The target was a CUB domain-containing protein from Daphnia pulex.

Target sequence: MCSNVTSAGTGVVQSPNFPADYGNGFRTCKVTIVVPAGKKIRLEFTTFNLETRKGFIKVNDRNSTYLSGVTGNTFPAVVTTTSNTVLLQFTSASSTKSNSVTYNWQATYTAV

Starting nanobody, numbered sequentially along its chain: QVQLQESGGGLVQAGGSLRLSCAVSGSLSSIYRMDWYRQAPGKQRELVASLISGIVLGYADSVKGRFTITRDNAKNTVYLQMNSLKPEDTAVYYCHADDFSRTYADGESEYWGQGTQVTVSS

Here is the predicted structure of the unmutated complex.
Amino acid sequence: MCSNVTSAGTGVVQSPNFPADYGNGFRTCKVTIVVPAGKKIRLEFTTFNLETRKGFIKVNDRNSTYLSGVTGNTFPAVVTTTSNTVLLQFTSASSTKSNSVTYNWQATYTAV
Amino acid sequence: QVQLQESGGGLVQAGGSLRLSCAVSGSLSSIYRMDWYRQAPGKQRELVASLISGIVLGYADSVKGRFTITRDNAKNTVYLQMNSLKPEDTAVYYCHADDFSRTYADGESEYWGQGTQVTVSS
Repeated sequence: MCSNVTSAGTGVVQSPNFPADYGNGFRTCKVTIVVPAGKKIRLEFTTFNLETRKGFIKVNDRNSTYLSGVTGNTFPAVVTTTSNTVLLQFTSASSTKSNSVTYNWQATYTAV
Repeated sequence: QVQLQESGGGLVQAGGSLRLSCAVSGSLSSIYRMDWYRQAPGKQRELVASLISGIVLGYADSVKGRFTITRDNAKNTVYLQMNSLKPEDTAVYYCHADDFSRTYADGESEYWGQGTQVTVSS
């Protein structure tokens, strides 16, 4: 099950099975984050381990793309949106890599 | 804003090959994700192959090793090379895109072509 977030002033979004490996599914998960009208969203990754070129995260709202398909294990910059809604897309492929490596991600968001 | 036009479908004998093309209006570099889907009669549409930012994400298990997705930025076109075709590959094949320039809020970050029929006779 891909996570869907109900709106609150703060929360957590995360990879499937977090903290375990997100698995070998060939899939796209979409998480819509909504905070109260008039507020903006600060999104910060606290765990970021994507299989290079097999796991991708895009973060965008109606006006801007804040992360444009980031991959690997380098932490993305903190995202501060221009609106009260943002979409996070996590896309993964079937992996042929060793199952001894854990791939997962987690981000916190707050209304600002 | 983005329009997708598939071509290259047709009738082919089992074991044969076809190359599908998806011509993209606008710049291919503005496209985050390009996919090929297929829908066989009486079945749900299934994801076959994906590119993200020009990088092959993956293939459905049923086509892995036989199909190859590629991108030609100069021709603004995405291809699906289909080798070793089987009767089970018979379907309408659809090109699908998700672009960088649109948000989910408009419901228009995703675009579909009209489809091209592929028929594989045994």

All structures and outcomes here were computed by a predictive model, and none has been checked by experiment.

The first candidate put leucine in place of the binder's Phe100, a CDR3 residue that lay against target Ser68 and hydrogen bonded through its backbone to target Thr65. Predicted affinity rose, and this design became the parent, the best so far and the basis for further swaps. Leu100 lost the hydrogen bond but touched target Lys58 as well as Ser68. A branched aliphatic side chain may fit beside the lysine's hydrocarbon stem better than a flat ring.

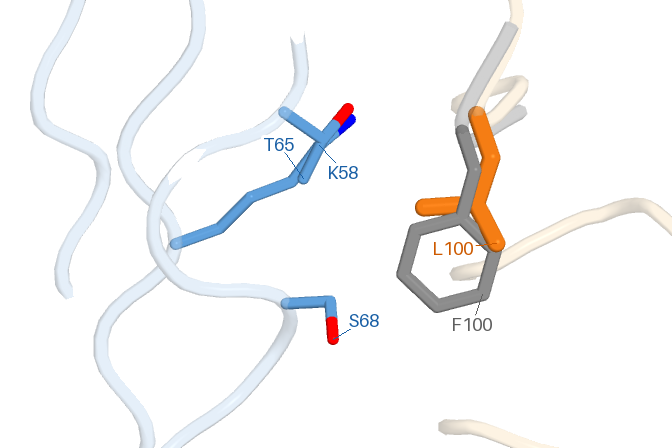
Leucine (orange) in place of binder Phe100 (gray), with target Lys58, Thr65 and Ser68 (blue). Only one of the repeated predictions is pictured each time, with dashes for its possible hydrogen bonds; the text goes by what most predictions agree on, which may be fewer bonds.

Next came leucine in place of Gly58 in CDR2, together with serine in place of Gly107 in CDR3. The former glycine grazed target Phe26, and the latter made a backbone hydrogen bond to target Asn60. The pair was computed to be strongly unfavorable, leaving no reliable pose. Glycine permits tight spacing and unusual backbone angles, either of which may have been lost, though neither swap could be singled out.

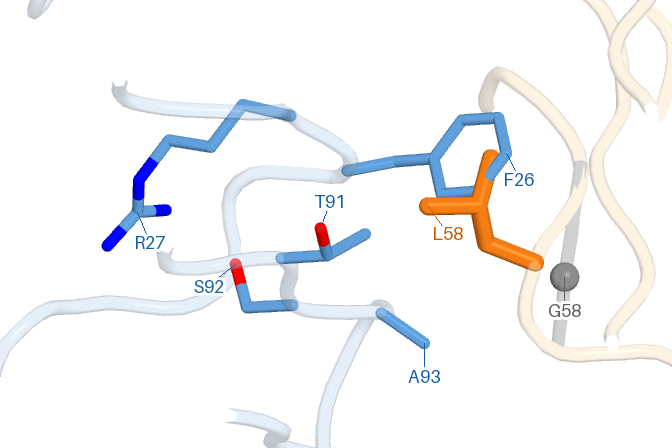
Leucine in place of binder Gly58, overlaid on the parent's pose near target Phe26, Arg27 and Thr91.

Valine was then tried in place of Ala105, a CDR3 residue that only brushed target Arg62. Predicted affinity fell sharply, and the binder could not be placed with confidence. So light a contact does not explain this, but valine's branching might have distorted the loop.

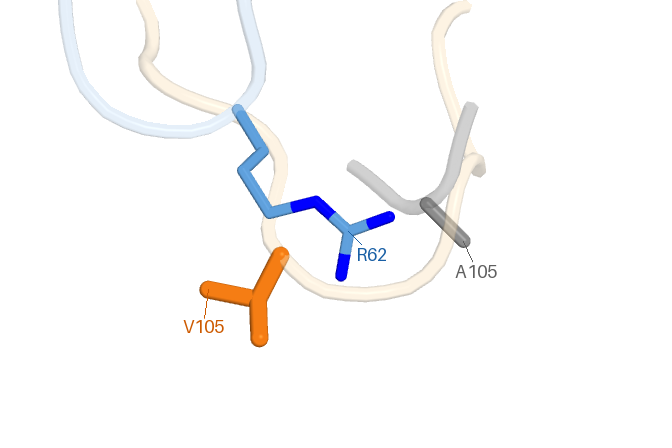
Valine in place of binder Ala105, overlaid on the parent's pose beside target Arg62.

One candidate combined two CDR2 swaps: leucine in place of Ser53, which had no consistent partner, and proline in place of Ile55, which rested on target Arg53. Together they were predicted to stabilize the complex, and both were carried forward. Leu53 reached target Phe56, while Pro55 made no lasting contact and binder Arg33 lost a hydrogen bond to target Thr28. Covering the aromatic ring or stiffening the loop could each have helped.

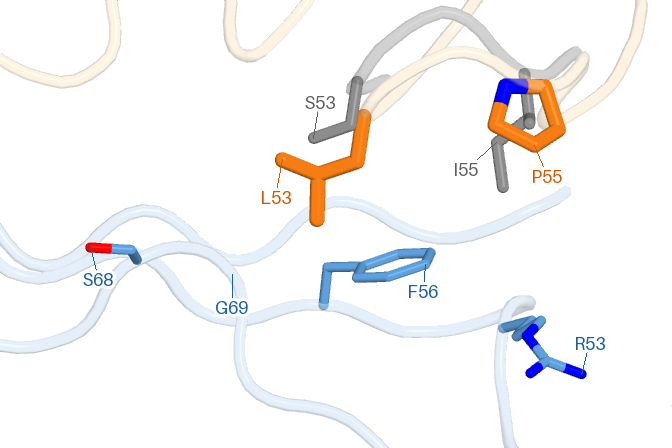
Leucine and proline in place of binder Ser53 and Ile55, with target Arg53 and Phe56.

In CDR1, tyrosine went in place of Arg33, which lay against target Thr28 and Thr91 and hydrogen bonded to target Gln89. The swap was predicted to impair binding severely, and no dependable pose emerged. A rigid ring probably could not reproduce arginine's flexible reach among these polar residues.

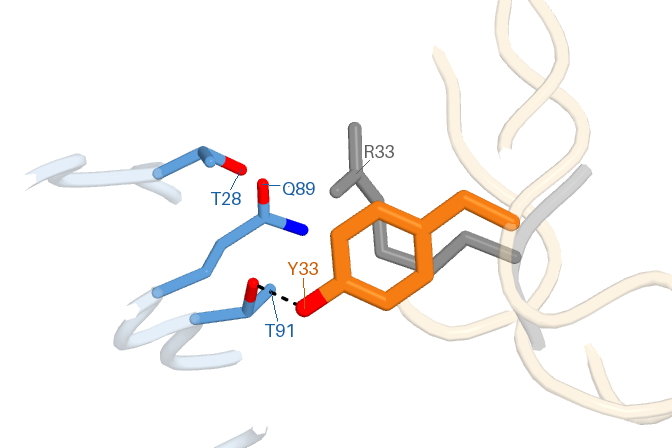
Tyrosine in place of binder Arg33, with target Thr28, Gln89 and Thr91.

Lysine in place of the binder's Gly107 changed a residue that, in this parent, just skimmed target Arg62. It was computed to be highly unfavorable, with no convincing arrangement of the complex. Charge repulsion was possible, but a need for glycine in the loop would also fit the earlier candidate carrying serine here.

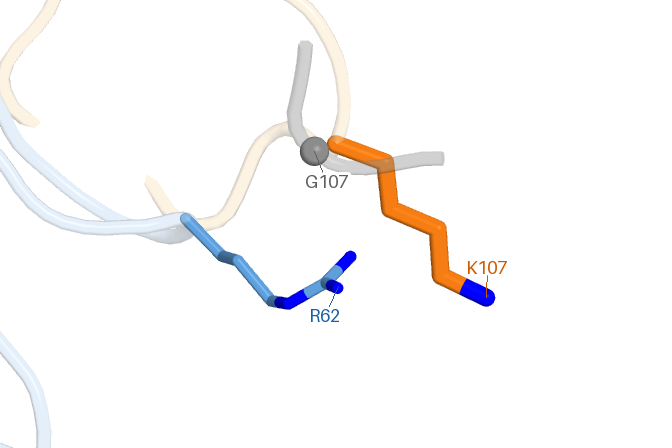
Lysine in place of binder Gly107, overlaid on the parent's pose beside target Arg62.

The following candidate had methionine in place of Leu57 in CDR2 and serine in place of Thr103 in CDR3. The leucine nestled against target Phe26, Lys54, Phe56 and Ala93, and the threonine touched target Arg62 and hydrogen bonded to its backbone. Predicted affinity dropped steeply. Met57 traded target Phe26 and Lys54 for Thr91 and Ser92, while Ser103 bonded to the backbone of target Asp61 instead. Binder Arg33 also came near the like-charged target Lys30. Losing the Phe26 contact may have mattered, but the swaps were not tested separately.

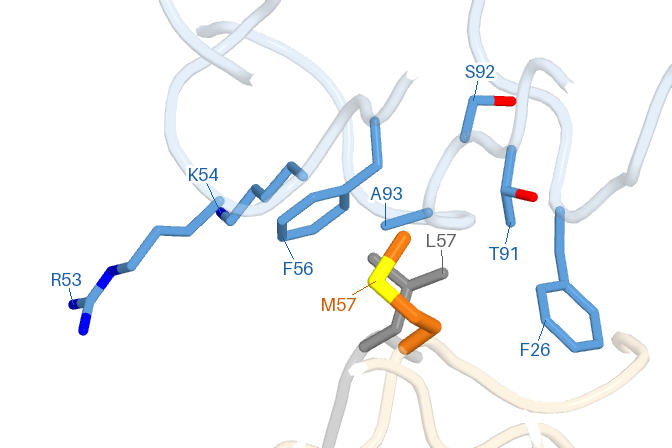
Methionine in place of binder Leu57, among target residues including Phe26, Lys54, Phe56 and Thr91.

Glutamine was tried in place of the binder's Arg33, still in contact with target Thr28, Gln89 and Thr91. This was predicted to destabilize the complex greatly, and the pose became uncertain. Glutamine can donate hydrogen bonds, so arginine's length or charge seemed to matter beyond polarity alone.

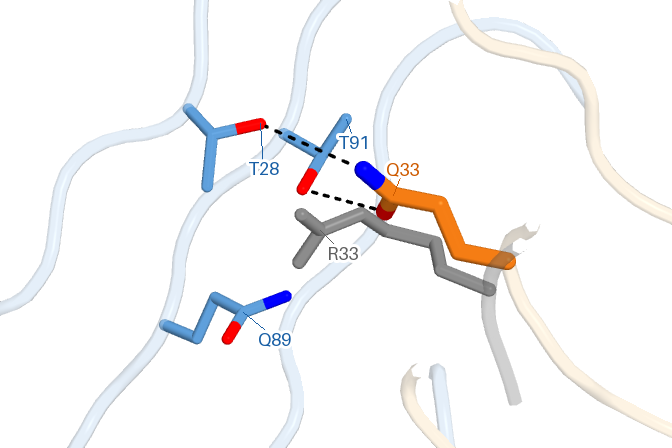
Glutamine in place of binder Arg33, with target Thr28, Gln89 and Thr91.

Another candidate placed isoleucine in place of Asp99 in CDR3, which engaged target Lys58 only through a backbone hydrogen bond. The swap was predicted to improve binding and joined the parent. Ile99 kept that bond and gained no contacts, so the interface offered no direct explanation. Isoleucine's preference for an extended backbone may have steadied the loop.

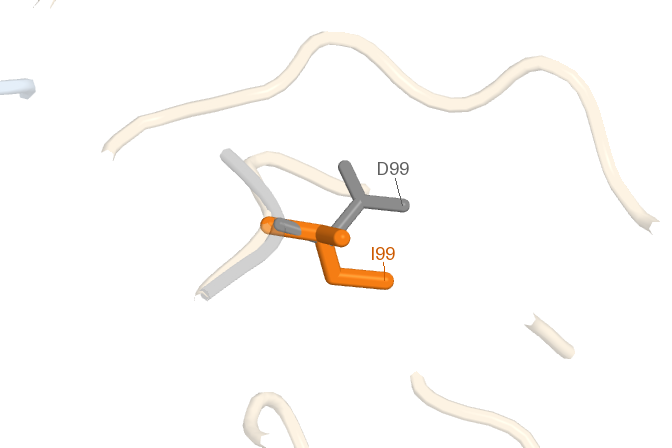
Isoleucine in place of binder Asp99, with no target residue near enough to draw.

Phenylalanine in place of Tyr32 in CDR1 was paired with arginine in place of Tyr104 in CDR3. Tyr32 sat against target Lys58 and Gly69, while Tyr104 leaned on target Arg62 and hydrogen bonded to target Thr65. The combination was computed to be very unfavorable. Phe32 kept the old contacts and added target Phe56, whereas Arg104 had no stable partner. That made position 104, with its new positive charge, the likelier cause, though it was not isolated.

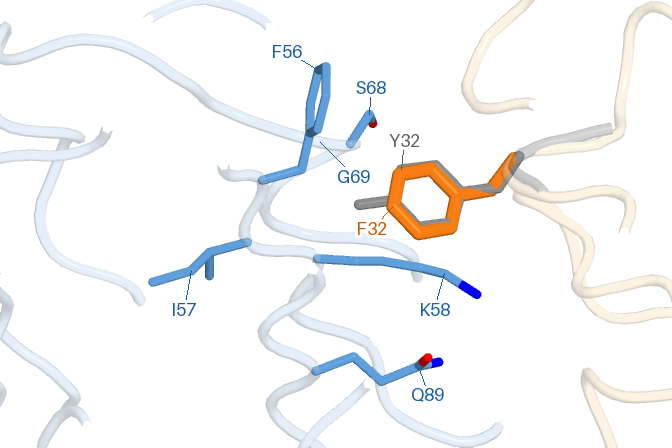
Phenylalanine in place of binder Tyr32, with target residues including Phe56, Lys58 and Gly69.

Histidine then went in place of Asp98, a CDR3 residue that formed a salt bridge with target Lys58 and a hydrogen bond with target Gln89. Predicted affinity fell a long way, and no trustworthy pose remained. Bulkier and mostly neutral, histidine presumably could not stand in for the carboxylate facing the lysine.

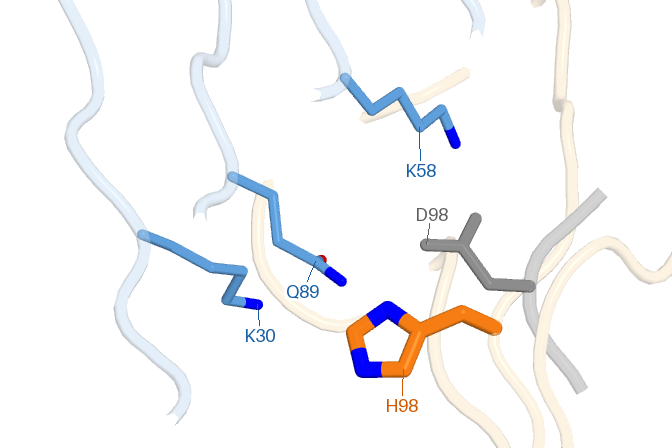
Histidine in place of binder Asp98, with target Lys30, Lys58 and Gln89.

Farther along CDR3, tyrosine was put in place of Ser109, which made only glancing contact with target Lys58 and Asn60. This was computed to be favorable, giving a new parent. Tyr109 lay against target Asn60 and Arg62 and hydrogen bonded to the backbone of target Asp61. Binder Arg33 and Leu100 regained their hydrogen bonds to target Thr28 and Thr65, and binder Arg102 bonded to the backbone of target Arg62. The longer side chain likely bridged a gap that serine left open.

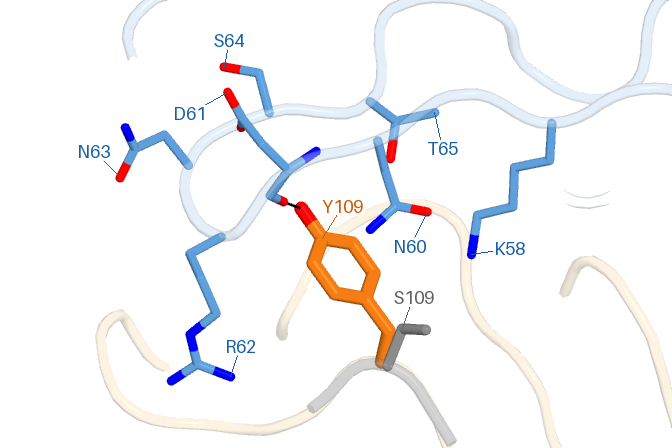
Tyrosine in place of binder Ser109, with target residues including Asn60, Asp61 and Arg62.

Arginine in place of Tyr59 altered a CDR2 residue at the fringe of target Phe26. It was predicted to destabilize the complex markedly, and the binder found no clear position. The faint original contact could not account for this; the ring may have supported the nanobody's own structure.

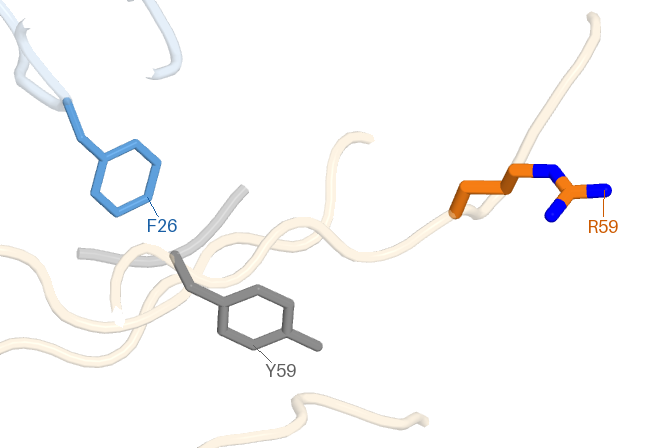
Arginine in place of binder Tyr59, overlaid on the parent's pose near target Phe26.

Glutamine in place of the binder's Arg33 returned, now with valine in place of its Tyr109. The arginine hydrogen bonded to target Thr28 and Gln89 and touched Thr91, and the tyrosine engaged the target from Asn60 to Arg62. Predicted affinity was far lower. Gln33 hydrogen bonded to target Thr28, Gln89 and Thr91, but Val109 hardly reached the target, and CDR2 lost contacts with target Arg53 and Phe56. Both shorter side chains may have contributed, and added hydrogen bonds did not compensate.

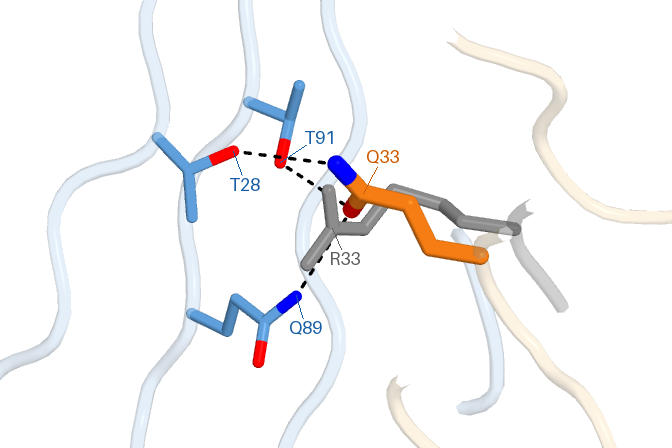
Glutamine in place of binder Arg33 in the candidate also carrying Val109, with target Thr28, Gln89 and Thr91.

Histidine was tested in place of the binder's Leu57, which touched target Phe26, Lys54, Phe56 and Ala93. The swap was predicted to impair binding. His57 gained a hydrogen bond to the backbone of target Lys54 and contacts with target Thr91 and Ser92, but left Phe26, as methionine had. Binder Leu53 also slipped off target Phe56. Leucine's nonpolar, branched shape appeared to suit these aromatic neighbors better.

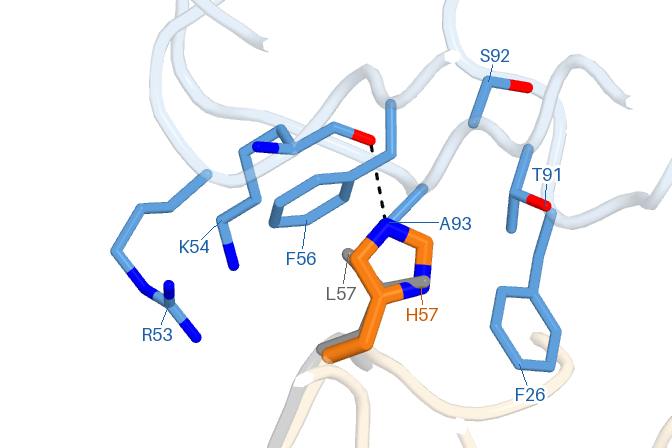
Histidine in place of binder Leu57, among target residues including Phe26, Lys54 and Phe56.

Valine in place of the binder's Tyr59 revisited the slight contact with target Phe26. It was computed to be strongly unfavorable. Val59 still brushed Phe26, but binder Arg33 lost its hydrogen bond to target Thr28 and neared target Lys30, and binder Ile52 lost a backbone bond to target Arg53. As with arginine here, removing the ring may have unsettled the binding surface indirectly.

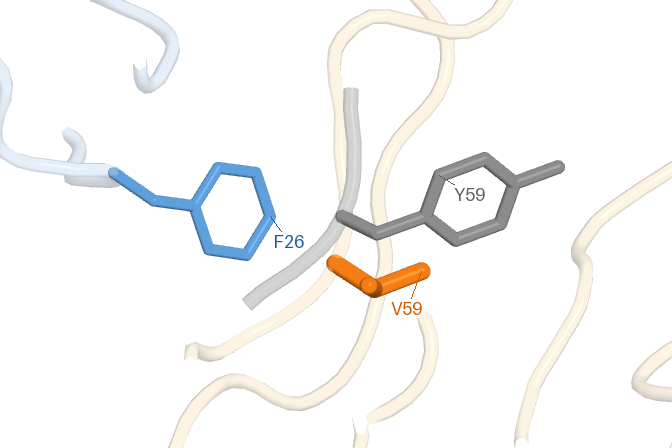
Valine in place of binder Tyr59, near target Phe26.

Tyrosine in place of the binder's Arg33 was tried again in this parent, where the arginine contacted target Thr28, Gln89 and Thr91. Predicted affinity again plunged, with no credible pose. The swaps adopted in the meantime apparently had not eased the dependence on arginine.

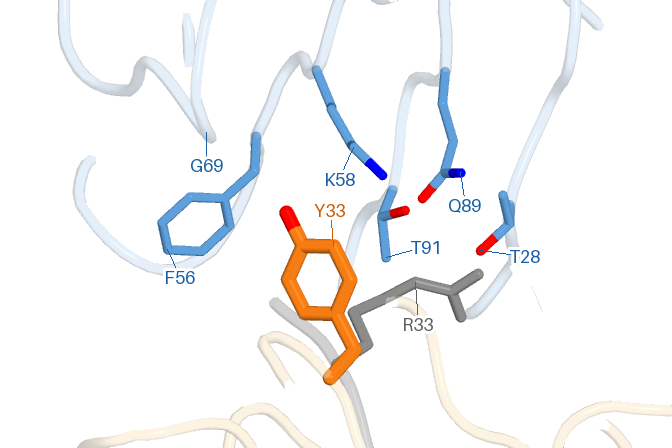
Tyrosine in place of binder Arg33, overlaid on the parent's pose near target Thr28, Gln89 and Thr91.

The best design overall carried Leu53, Pro55, Ile99, Leu100 and Tyr109. It had a confidently modelled interface and was predicted to bind far better than the starting nanobody.

Final sequence: QVQLQESGGGLVQAGGSLRLSCAVSGSLSSIYRMDWYRQAPGKQRELVASLILGPVLGYADSVKGRFTITRDNAKNTVYLQMNSLKPEDTAVYYCHADILSRTYADGEYEYWGQGTQVTVSS

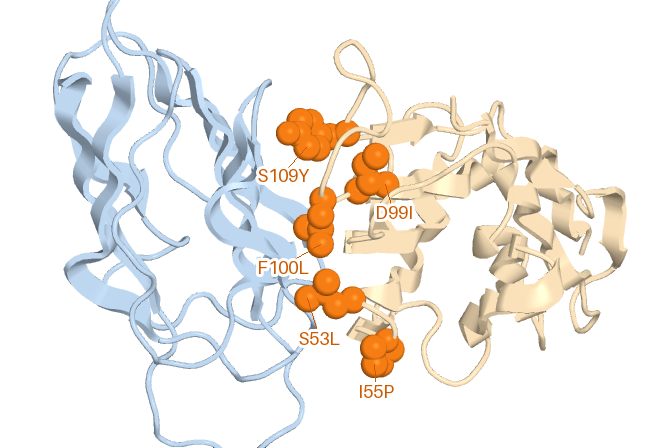
The whole final complex, with the target pale blue, the binder pale orange and changed side chains as orange spheres.

For this target, the predictions favored nonpolar cover over its Phe26 and Phe56, supplied by binder Leu47, Ile52, Leu53 and Leu57. They favored arginine at binder position 33, reaching target Thr28, Gln89 and Thr91, and an acid at position 98 facing target Lys58. Binder Tyr32 and Leu100 also lay against that lysine, while binder Glu110, never varied, paired with target Lys30. Isoleucine suited position 99, and a large side chain able to hydrogen bond, tyrosine, suited position 109 beside target Asn60 to Arg62.

The predictions argued against replacing binder Arg33 or Asp98, making position 57 polar, enlarging Ala105 or Gly107, and removing the ring of Tyr59. Positive charges introduced near target Arg62 also fared poorly, and a residue with little target contact was not necessarily free to change.